# Binding a TrmB Family Regulator with a Helical Minibinder

The site on this TrmB family transcriptional regulator from Halobacteria posed a problem of mixed chemistry. Its helices and loops set leucines and valines beside threonines and charged side chains, so a partner had to cover nonpolar surface without stranding polar groups away from water.

Target sequence: MTVLGELGLSSYEEKVYRTLLVTGSVTAAELSDTSGVPKGRIYDVVNGLEARNLIWRQSSDPNRYAAVQPESVVD

Starting binder, 84 residues: QKKKEKNFFKKNEGIIKEYLKFILNNPKFNSKLPKLSPESLRMIRDFLLSGEFSEEVFEIFMEIILSFSLEELLEIVIEYRKKQ

Backbone model:
Amino acid sequence: MTVLGELGLSSYEEKVYRTLLVTGSVTAAELSDTSGVPKGRIYDVVNGLEARNLIWRQSSDPNRYAAVQPESVVD
Amino acid sequence: QKKKEKNFFKKNEGIIKEYLKFILNNPKFNSKLPKLSPESLRMIRDFLLSGEFSEEVFEIFMEIILSFSLEELLEIVIEYRKKQ
Repeated sequence: MTVLGELGLSSYEEKVYRTLLVTGSVTAAELSDTSGVPKGRIYDVVNGLEARNLIWRQSSDPNRYAAVQPESVVD
Repeated sequence: QKKKEKNFFKKNEGIIKEYLKFILNNPKFNSKLPKLSPESLRMIRDFLLSGEFSEEVFEIFMEIILSFSLEELLEIVIEYRKKQ
């Protein structure tokens, strides 16, 4: 088991993170729509990923999110 | 329910096509693909050749992405980005 397998991501966190890994920066609404994560849950999900340093928030209106460079995650 | 086209699909169609090409043409990763139906393979091929993006193509793409372990997916992204 790698360090990554010990992250403890929820099913929703897994879906959102994987989406962000293969896309550009995305809004929370777009993530909710494409991942199936309910709008009432999406901010908790992105907050959890941000707290784990897996994604970062780009300040804009609306805010956008992008995956942290994957090289820094595998280290 | 009426399908709604989203800015997300338009914005990301190109990079999704590039990841599909990278995965499918790389023996390191394409040997790990889940068993896709012949219909799904045709839809992916048609997308790559003609560029017709659909919600069904996106669903197949996400099936592929979810089939990799997180470690494998990170490796794919890293190797794709090195090619840039």

All structures and binding outcomes here were predicted by computation, and none was tested by experiment. Each variant was built by script from the current lead, initially the starting binder, and its swaps were kept only if it became the new lead. Swaps and helix numbers always refer to the binder.

## Phe8Leu and Glu71Ile

After Phe8Leu and Glu71Ile, the binder was predicted to bind far more loosely. Phe8 in helix 1 had covered the target's Thr23, Val26, Glu30 and Thr34, while Glu71 in helix 4 lay against its Thr2 and Leu4. The variant could not be placed reliably. Leucine may have been too small to replace the ring, but the two swaps were not separated.

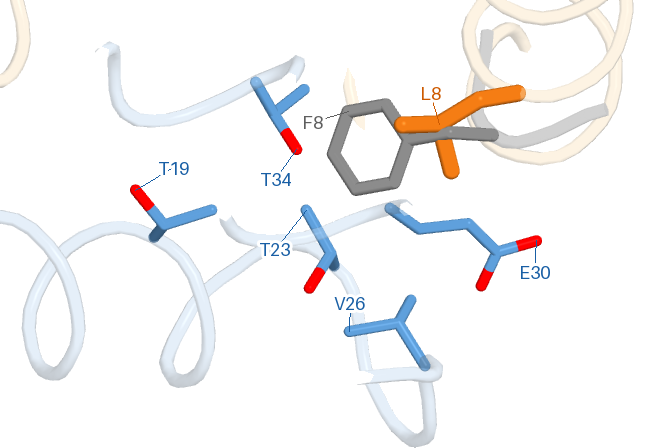
Phe8Leu near target Thr23, Val26, Glu30 and Thr34, with the old side chain gray, the new one orange and target residues blue. These views use one predicted model apiece and draw its polar contacts as dashes; a bond that most other predictions lack is treated as absent in the text.

## Tyr19Pro and Glu71Leu

The variant with Tyr19Pro and Glu71Leu was expected to bind much more weakly than the current lead. Tyr19 had rested against target Val22, and no dependable complex emerged. Proline lacks a backbone NH and could have disrupted helix 1, although removing the charge at position 71 may also have mattered.

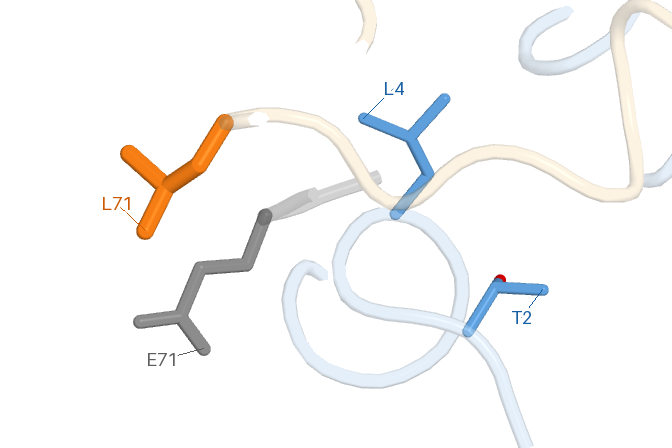
Glu71Leu beside target Thr2 and Leu4.

## Lys6Arg, Leu66Met and Leu73Asp

For Lys6Arg, Leu66Met and Leu73Asp, predicted binding was far lower. The binding geometry became uncertain. Lys6 had made no lasting contact and Leu66 only a marginal one, whereas Leu73 in helix 4 had lain against target Arg18 and Leu21. A carboxylate in that partly nonpolar setting was the likeliest culprit.

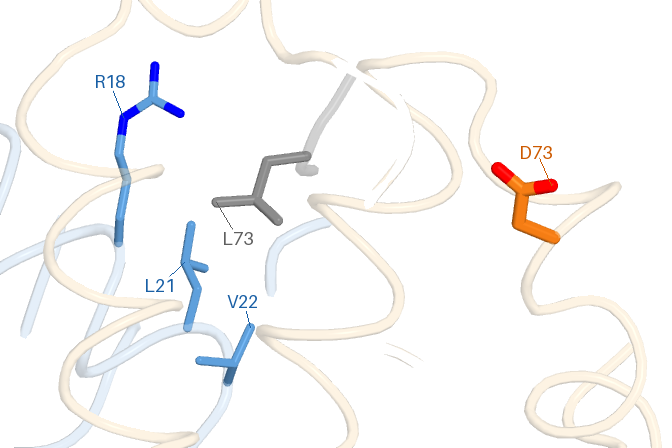
Leu73Asp, overlaid on the earlier pose, near target Arg18, Leu21 and Val22.

## Tyr19Ile

Carrying Tyr19Ile alone, the binder fell far short of the current lead in predicted binding. No reliable arrangement replaced the one in which tyrosine met target Val22. Nonpolar character was evidently insufficient here; isoleucine's branch next to the backbone may have fitted the helix poorly.

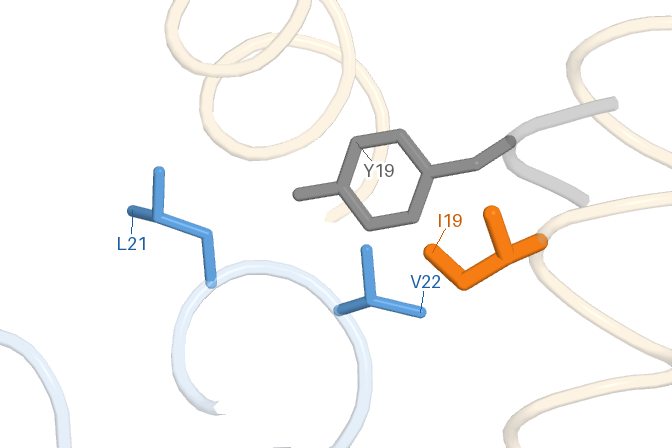
Tyr19Ile beside target Leu21 and Val22.

## Leu74Lys

After Leu74Lys, the modelled binding was much looser. Leu74 in helix 4 had nestled among the target's Leu4, Leu21, Pro70 and Val74, and the variant found no convincing placement. Burying a charged amine in this hydrocarbon patch would probably have cost its hydration with nothing in return.

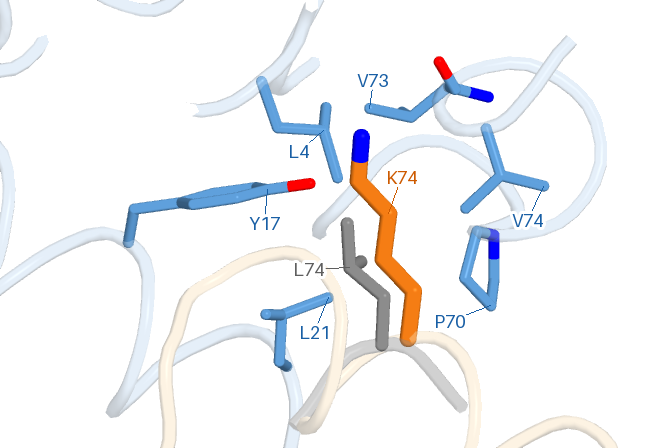
Leu74Lys, overlaid on the earlier pose, among target Leu4, Leu21, Pro70 and Val74.

## Gln1Ser, Glu52Arg and Glu71Lys

The variant with Gln1Ser, Glu52Arg and Glu71Lys was predicted to bind about as strongly as the current lead. Ser1 only grazed target Asp33, and loop position 52 stayed out of contact. Lys71 kept the contact with target Thr2 but lost Leu4. The charge reversals seemed tolerated, but the lead remained unchanged.

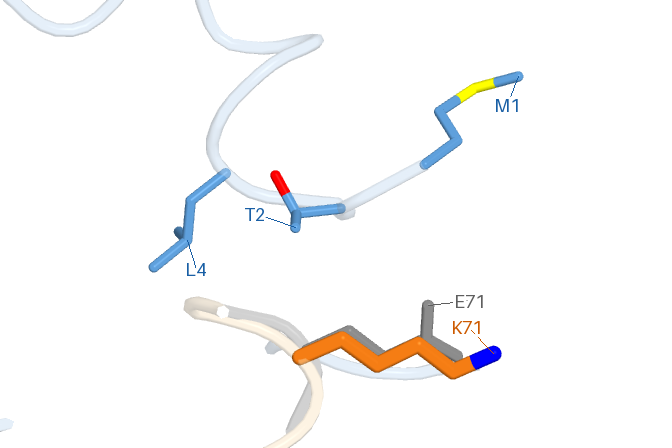
Glu71Lys near target Met1, Thr2 and Leu4.

## Ser69Thr

For Ser69Thr, predicted binding was higher, and this variant became the current lead. In the loop before helix 4, serine and threonine alike only brushed target Arg18, so the contacts did not explain the gain.

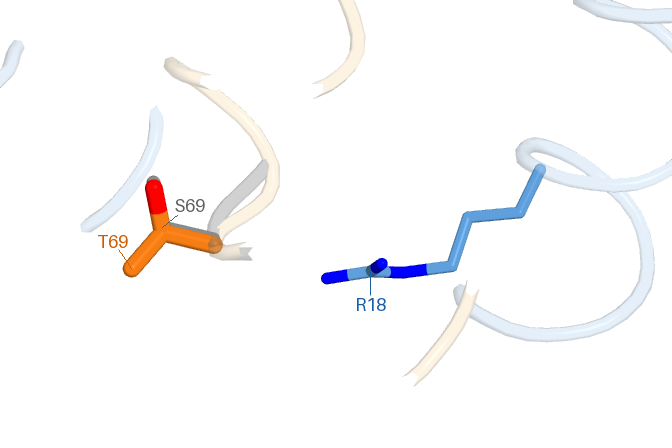
Ser69Thr beside target Arg18.

## Phe68Met

With Phe68Met, the binder greatly underperformed the current lead in computed binding. This loop residue kept its backbone hydrogen bond to target Arg18. Elsewhere, however, Asn12 lost its hydrogen bond to target Gly24, and Leu74 and Val77 parted from target Leu4 and Pro70, respectively. The ring may have braced the binder's own fold in a way that flexible methionine could not.

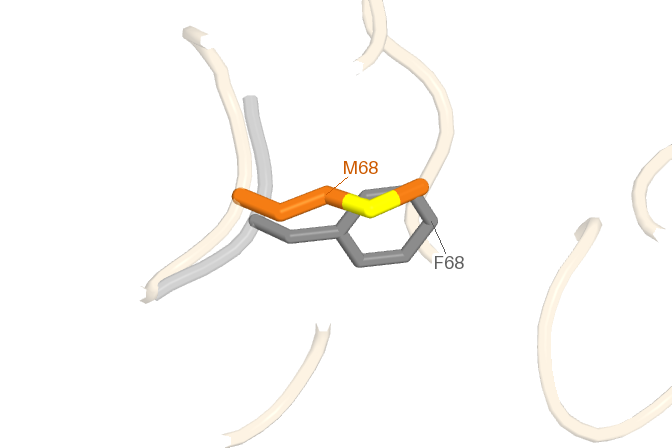
Phe68Met, with no target residue near enough to be drawn.

## Lys4Arg, Asn12Glu and Ile15Arg

After Lys4Arg, Asn12Glu and Ile15Arg, the binder was expected to bind more tightly, and all three helix 1 swaps were carried forward. Where Lys4 had made no lasting contact, Arg4 lay against target Ala29 and Glu30 and formed a salt bridge with Asp33, despite approaching the positive Lys39.

Glu12 preserved asparagine's contact with target Thr23 and its hydrogen bond to the Gly24 backbone. Arg15 settled against Thr23, which isoleucine had only skimmed. Farther away, binder Arg81 gained a salt bridge with target Glu71. The added charge pairing plausibly helped, but no single swap could be credited.

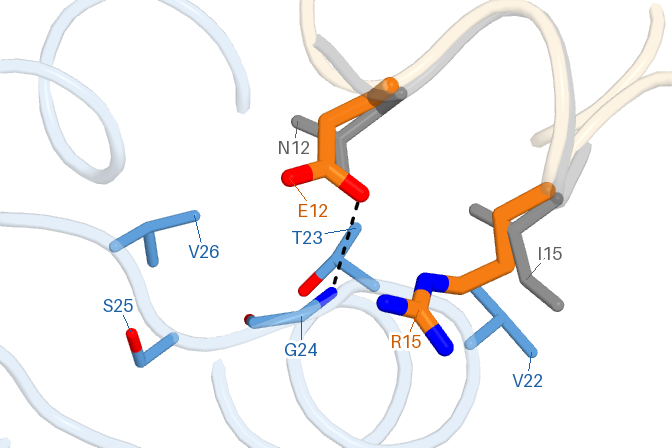
Asn12Glu and Ile15Arg along target Val22, Thr23, Gly24, Ser25 and Val26.

## Tyr19Leu and Phe58Trp

The variant with Tyr19Leu and Phe58Trp was predicted to bind more strongly and took over as the current lead. Leu19 maintained the contact with target Val22, perhaps because leucine suits a helix better than isoleucine or proline. In helix 3, Phe58 had rested on target Thr34; Trp58 also covered Thr19 and Thr23 and hydrogen-bonded to the Thr34 backbone. The indole's breadth and NH donor offered an explanation, although both swaps arrived together.

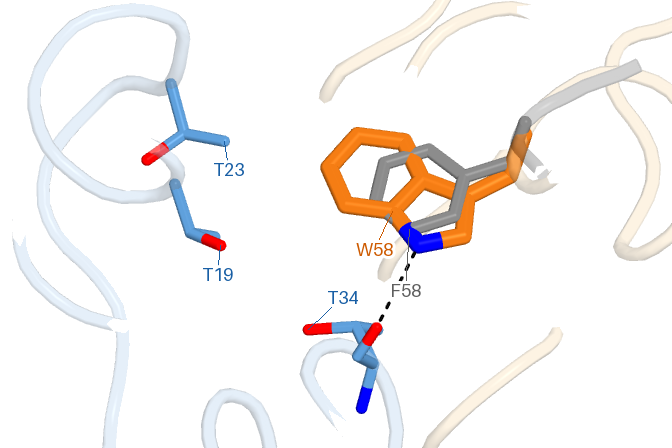
Phe58Trp near target Thr19, Thr23 and Thr34.

## Arg4Met, Glu12Asp and Met62Ile

For Arg4Met, Glu12Asp and Met62Ile, computed binding was much lower. Met4 touched target Asp33 and Thr34 but could not form a salt bridge. The shorter Asp12 lost the hydrogen bond to target Gly24, and Ile62 gave up a faint contact with target Thr19. The missing polar interactions probably mattered most.

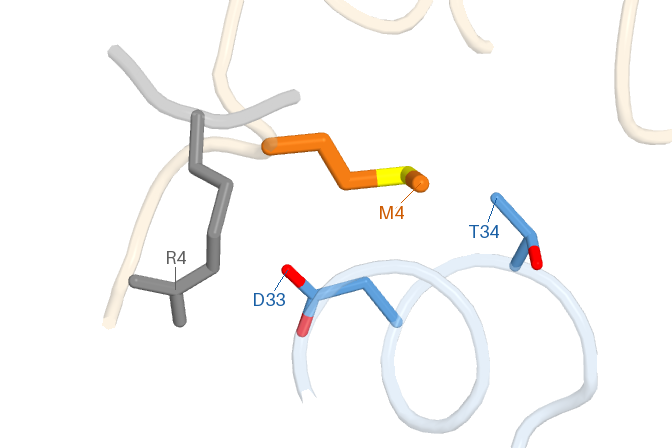
Arg4Met near target Asp33 and Thr34, with the old binder overlaid on the new pose.

## Lys11Val and Arg15Lys

Bearing Lys11Val and Arg15Lys, the binder trailed the current lead by a wide margin in predicted binding. Lys11 in helix 1 had formed a salt bridge with target Glu30 and a hydrogen bond to the Ser25 backbone, despite the nearby positive Arg64. Valine offered only a contact with target Thr23. Binder Lys15 kept arginine's charge but lost its hold on Thr23, so either swap could have contributed.

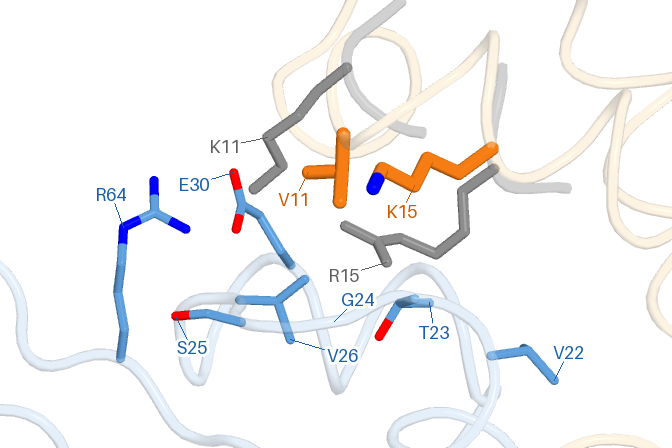
Lys11Val and Arg15Lys near target Thr23, Ser25, Glu30 and Arg64.

## Phe8Tyr

After Phe8Tyr, binding was predicted to be far looser. Tyrosine retained the target's Glu30 and Thr34 but lost Thr23 and Val26, and binder Arg4 left target Ala29. The added hydroxyl apparently did not fit where the plain ring had sat.

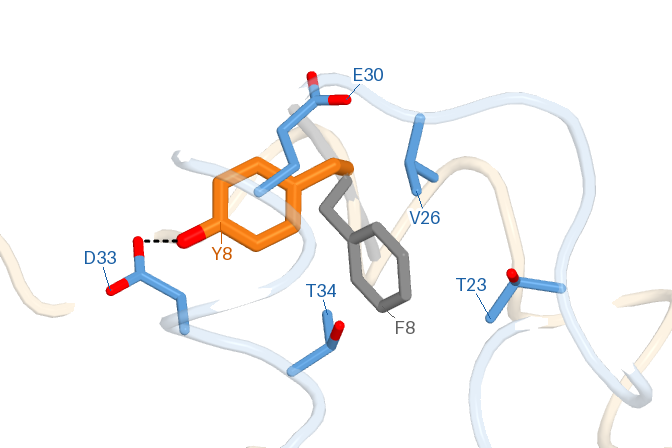
Phe8Tyr among target Thr23, Val26, Glu30, Asp33 and Thr34.

## Lys11Thr and Phe61Gly

The variant with Lys11Thr and Phe61Gly was expected to bind more weakly than the current lead. Thr11 lost lysine's bonds to target Ser25 and Glu30, and glycine removed the helix 3 ring that had met target Val22. New contacts from Leu66 to target Arg18 and from Leu70 to target Glu14 apparently did not compensate.

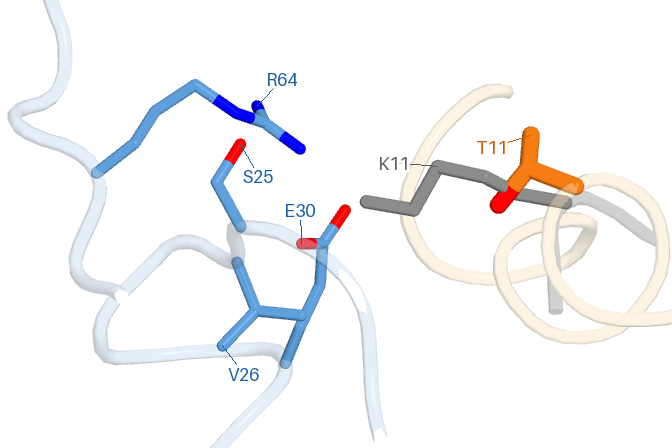
Lys11Thr near target Ser25, Val26, Glu30 and Arg64.

## Leu66Trp

For Leu66Trp, modelled binding was higher, and the swap joined the current lead. Leucine in helix 3 had scarcely reached the target's Lys15 and Arg18, whereas tryptophan lay against both and against Glu14. A broad ring probably suited the hydrocarbon stems of these charged residues. Trp58 also gained a contact with target Val22.

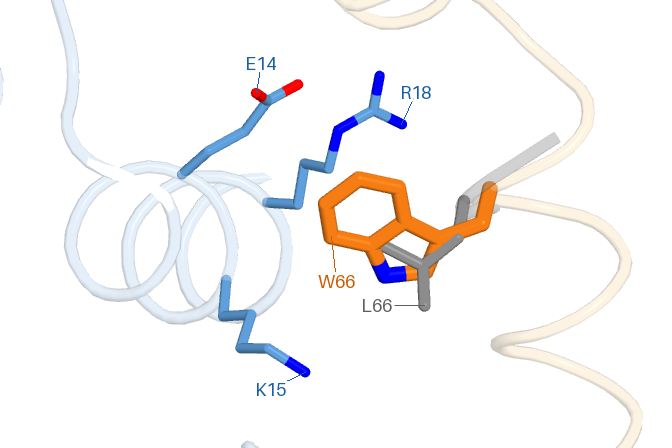
Leu66Trp beside target Glu14, Lys15 and Arg18.

## Trp58Gln

With Trp58Gln, the binder fell well below the current lead in predicted binding. Tryptophan had spanned target Thr19, Val22, Thr23 and Thr34, while glutamine held no lasting contact. Glutamine can also donate hydrogen bonds, so the large loss suggested that this position needed the ring's surface.

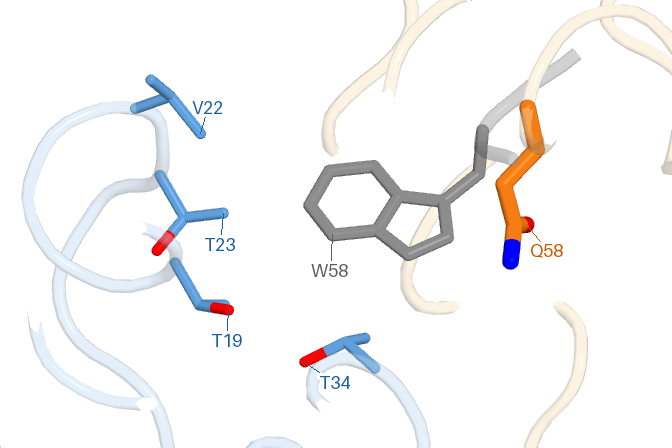
Trp58Gln near target Thr19, Val22, Thr23 and Thr34.

## Lys11Asp, Arg15Gln and Leu73Arg

After Lys11Asp, Arg15Gln and Leu73Arg, the expected binding was much looser. No trustworthy complex was obtained. Asp11 would have faced the like charge of target Glu30, Gln15 shortened a side chain that had met target Thr23 and Gly24, and Arg73 would have put a positive charge beside target Arg18 and Leu21. Any of these could have been responsible.

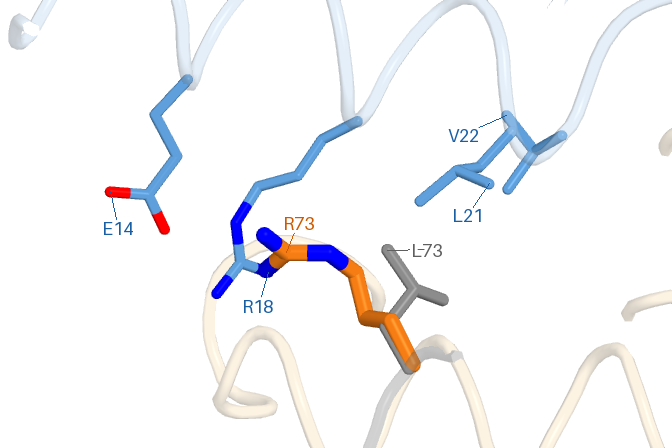
Leu73Arg, overlaid on the earlier pose, near target Glu14, Arg18, Leu21 and Val22.

## Gln1Leu and Ile16Thr

The variant with Gln1Leu and Ile16Thr was predicted to bind about as well as the current lead, and was not kept. Leu1 lost a slight contact with target Asp33, and Thr16 in helix 1 no longer met target Val22. Both contacts appeared dispensable.

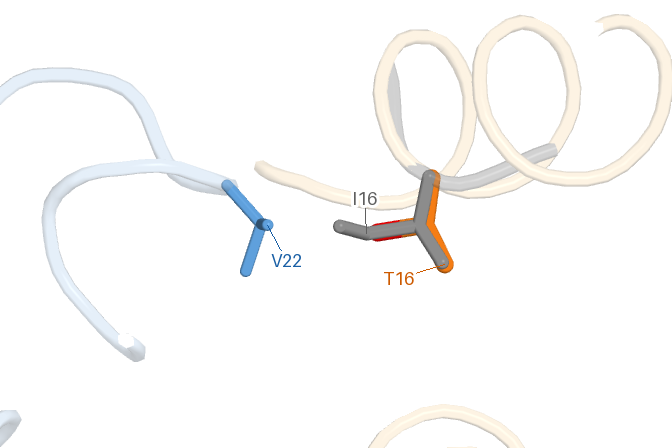
Ile16Thr beside target Val22.

## Glu71Lys

For Glu71Lys alone, predicted binding held steady, and the lead stayed as it was. The side chain exchanged a contact with target Thr2 for one with Met1. This edge position seemed to accept either charge, probably because it remained exposed to water.

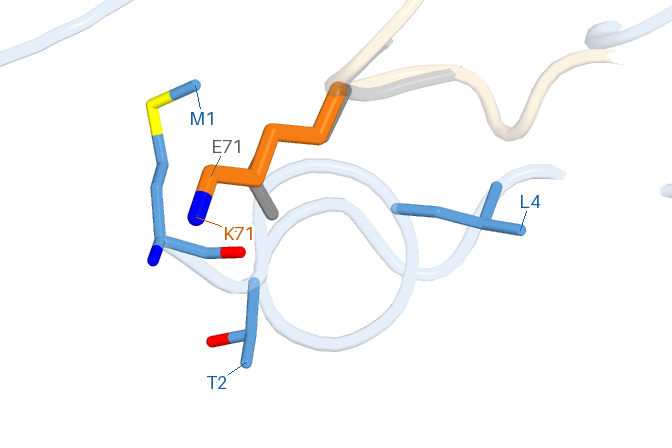
Glu71Lys near target Met1, Thr2 and Leu4.

## What the target wanted

The best design combined Lys4Arg, Asn12Glu, Ile15Arg, Tyr19Leu, Phe58Trp, Leu66Trp and Ser69Thr. It was predicted to bind far better than the starting binder, with a confidently modelled interface.

Final sequence: QKKREKNFFKKEEGRIKELLKFILNNPKFNSKLPKLSPESLRMIRDFLLSGEFSEEVWEIFMEIIWSFTLEELLEIVIEYRKKQ

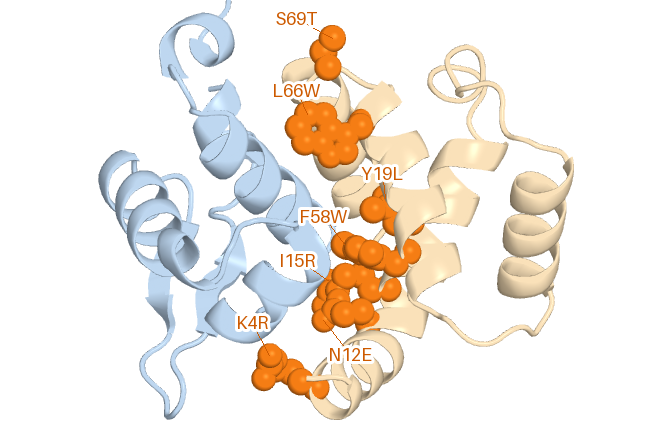
The final complex, with the target pale blue, the binder pale orange and side chains that differ from the start as orange spheres.

The predictions favored aromatic rings at the center of the interface: Phe8 and Trp58 over the target's Thr23 and Thr34, and Trp66 along its Glu14, Lys15 and Arg18. Leu19 and Phe61 supplied nonpolar cover for target Val22, while Leu73 and Leu74 anchored helix 4 around target Leu21. In the loop, phenylalanine was preferred at 68 and threonine at 69, for less obvious reasons.

Along helix 1, the favored designs used long polar side chains, though these were only tested in combination. Arg4 and Lys11 paired with target Asp33 and Glu30, and Glu12 and Arg15 reached target Thr23 and Gly24. Binder positions 1, 16, 52 and 71 tolerated some change.

The predictions argued against charge at position 74 and probably 73, a hydroxyl on the ring at 8, isoleucine and probably proline at 19, and loss of the ring at 58 or 68. They also suggested avoiding shorter side chains where helix 1 had to reach its polar partners.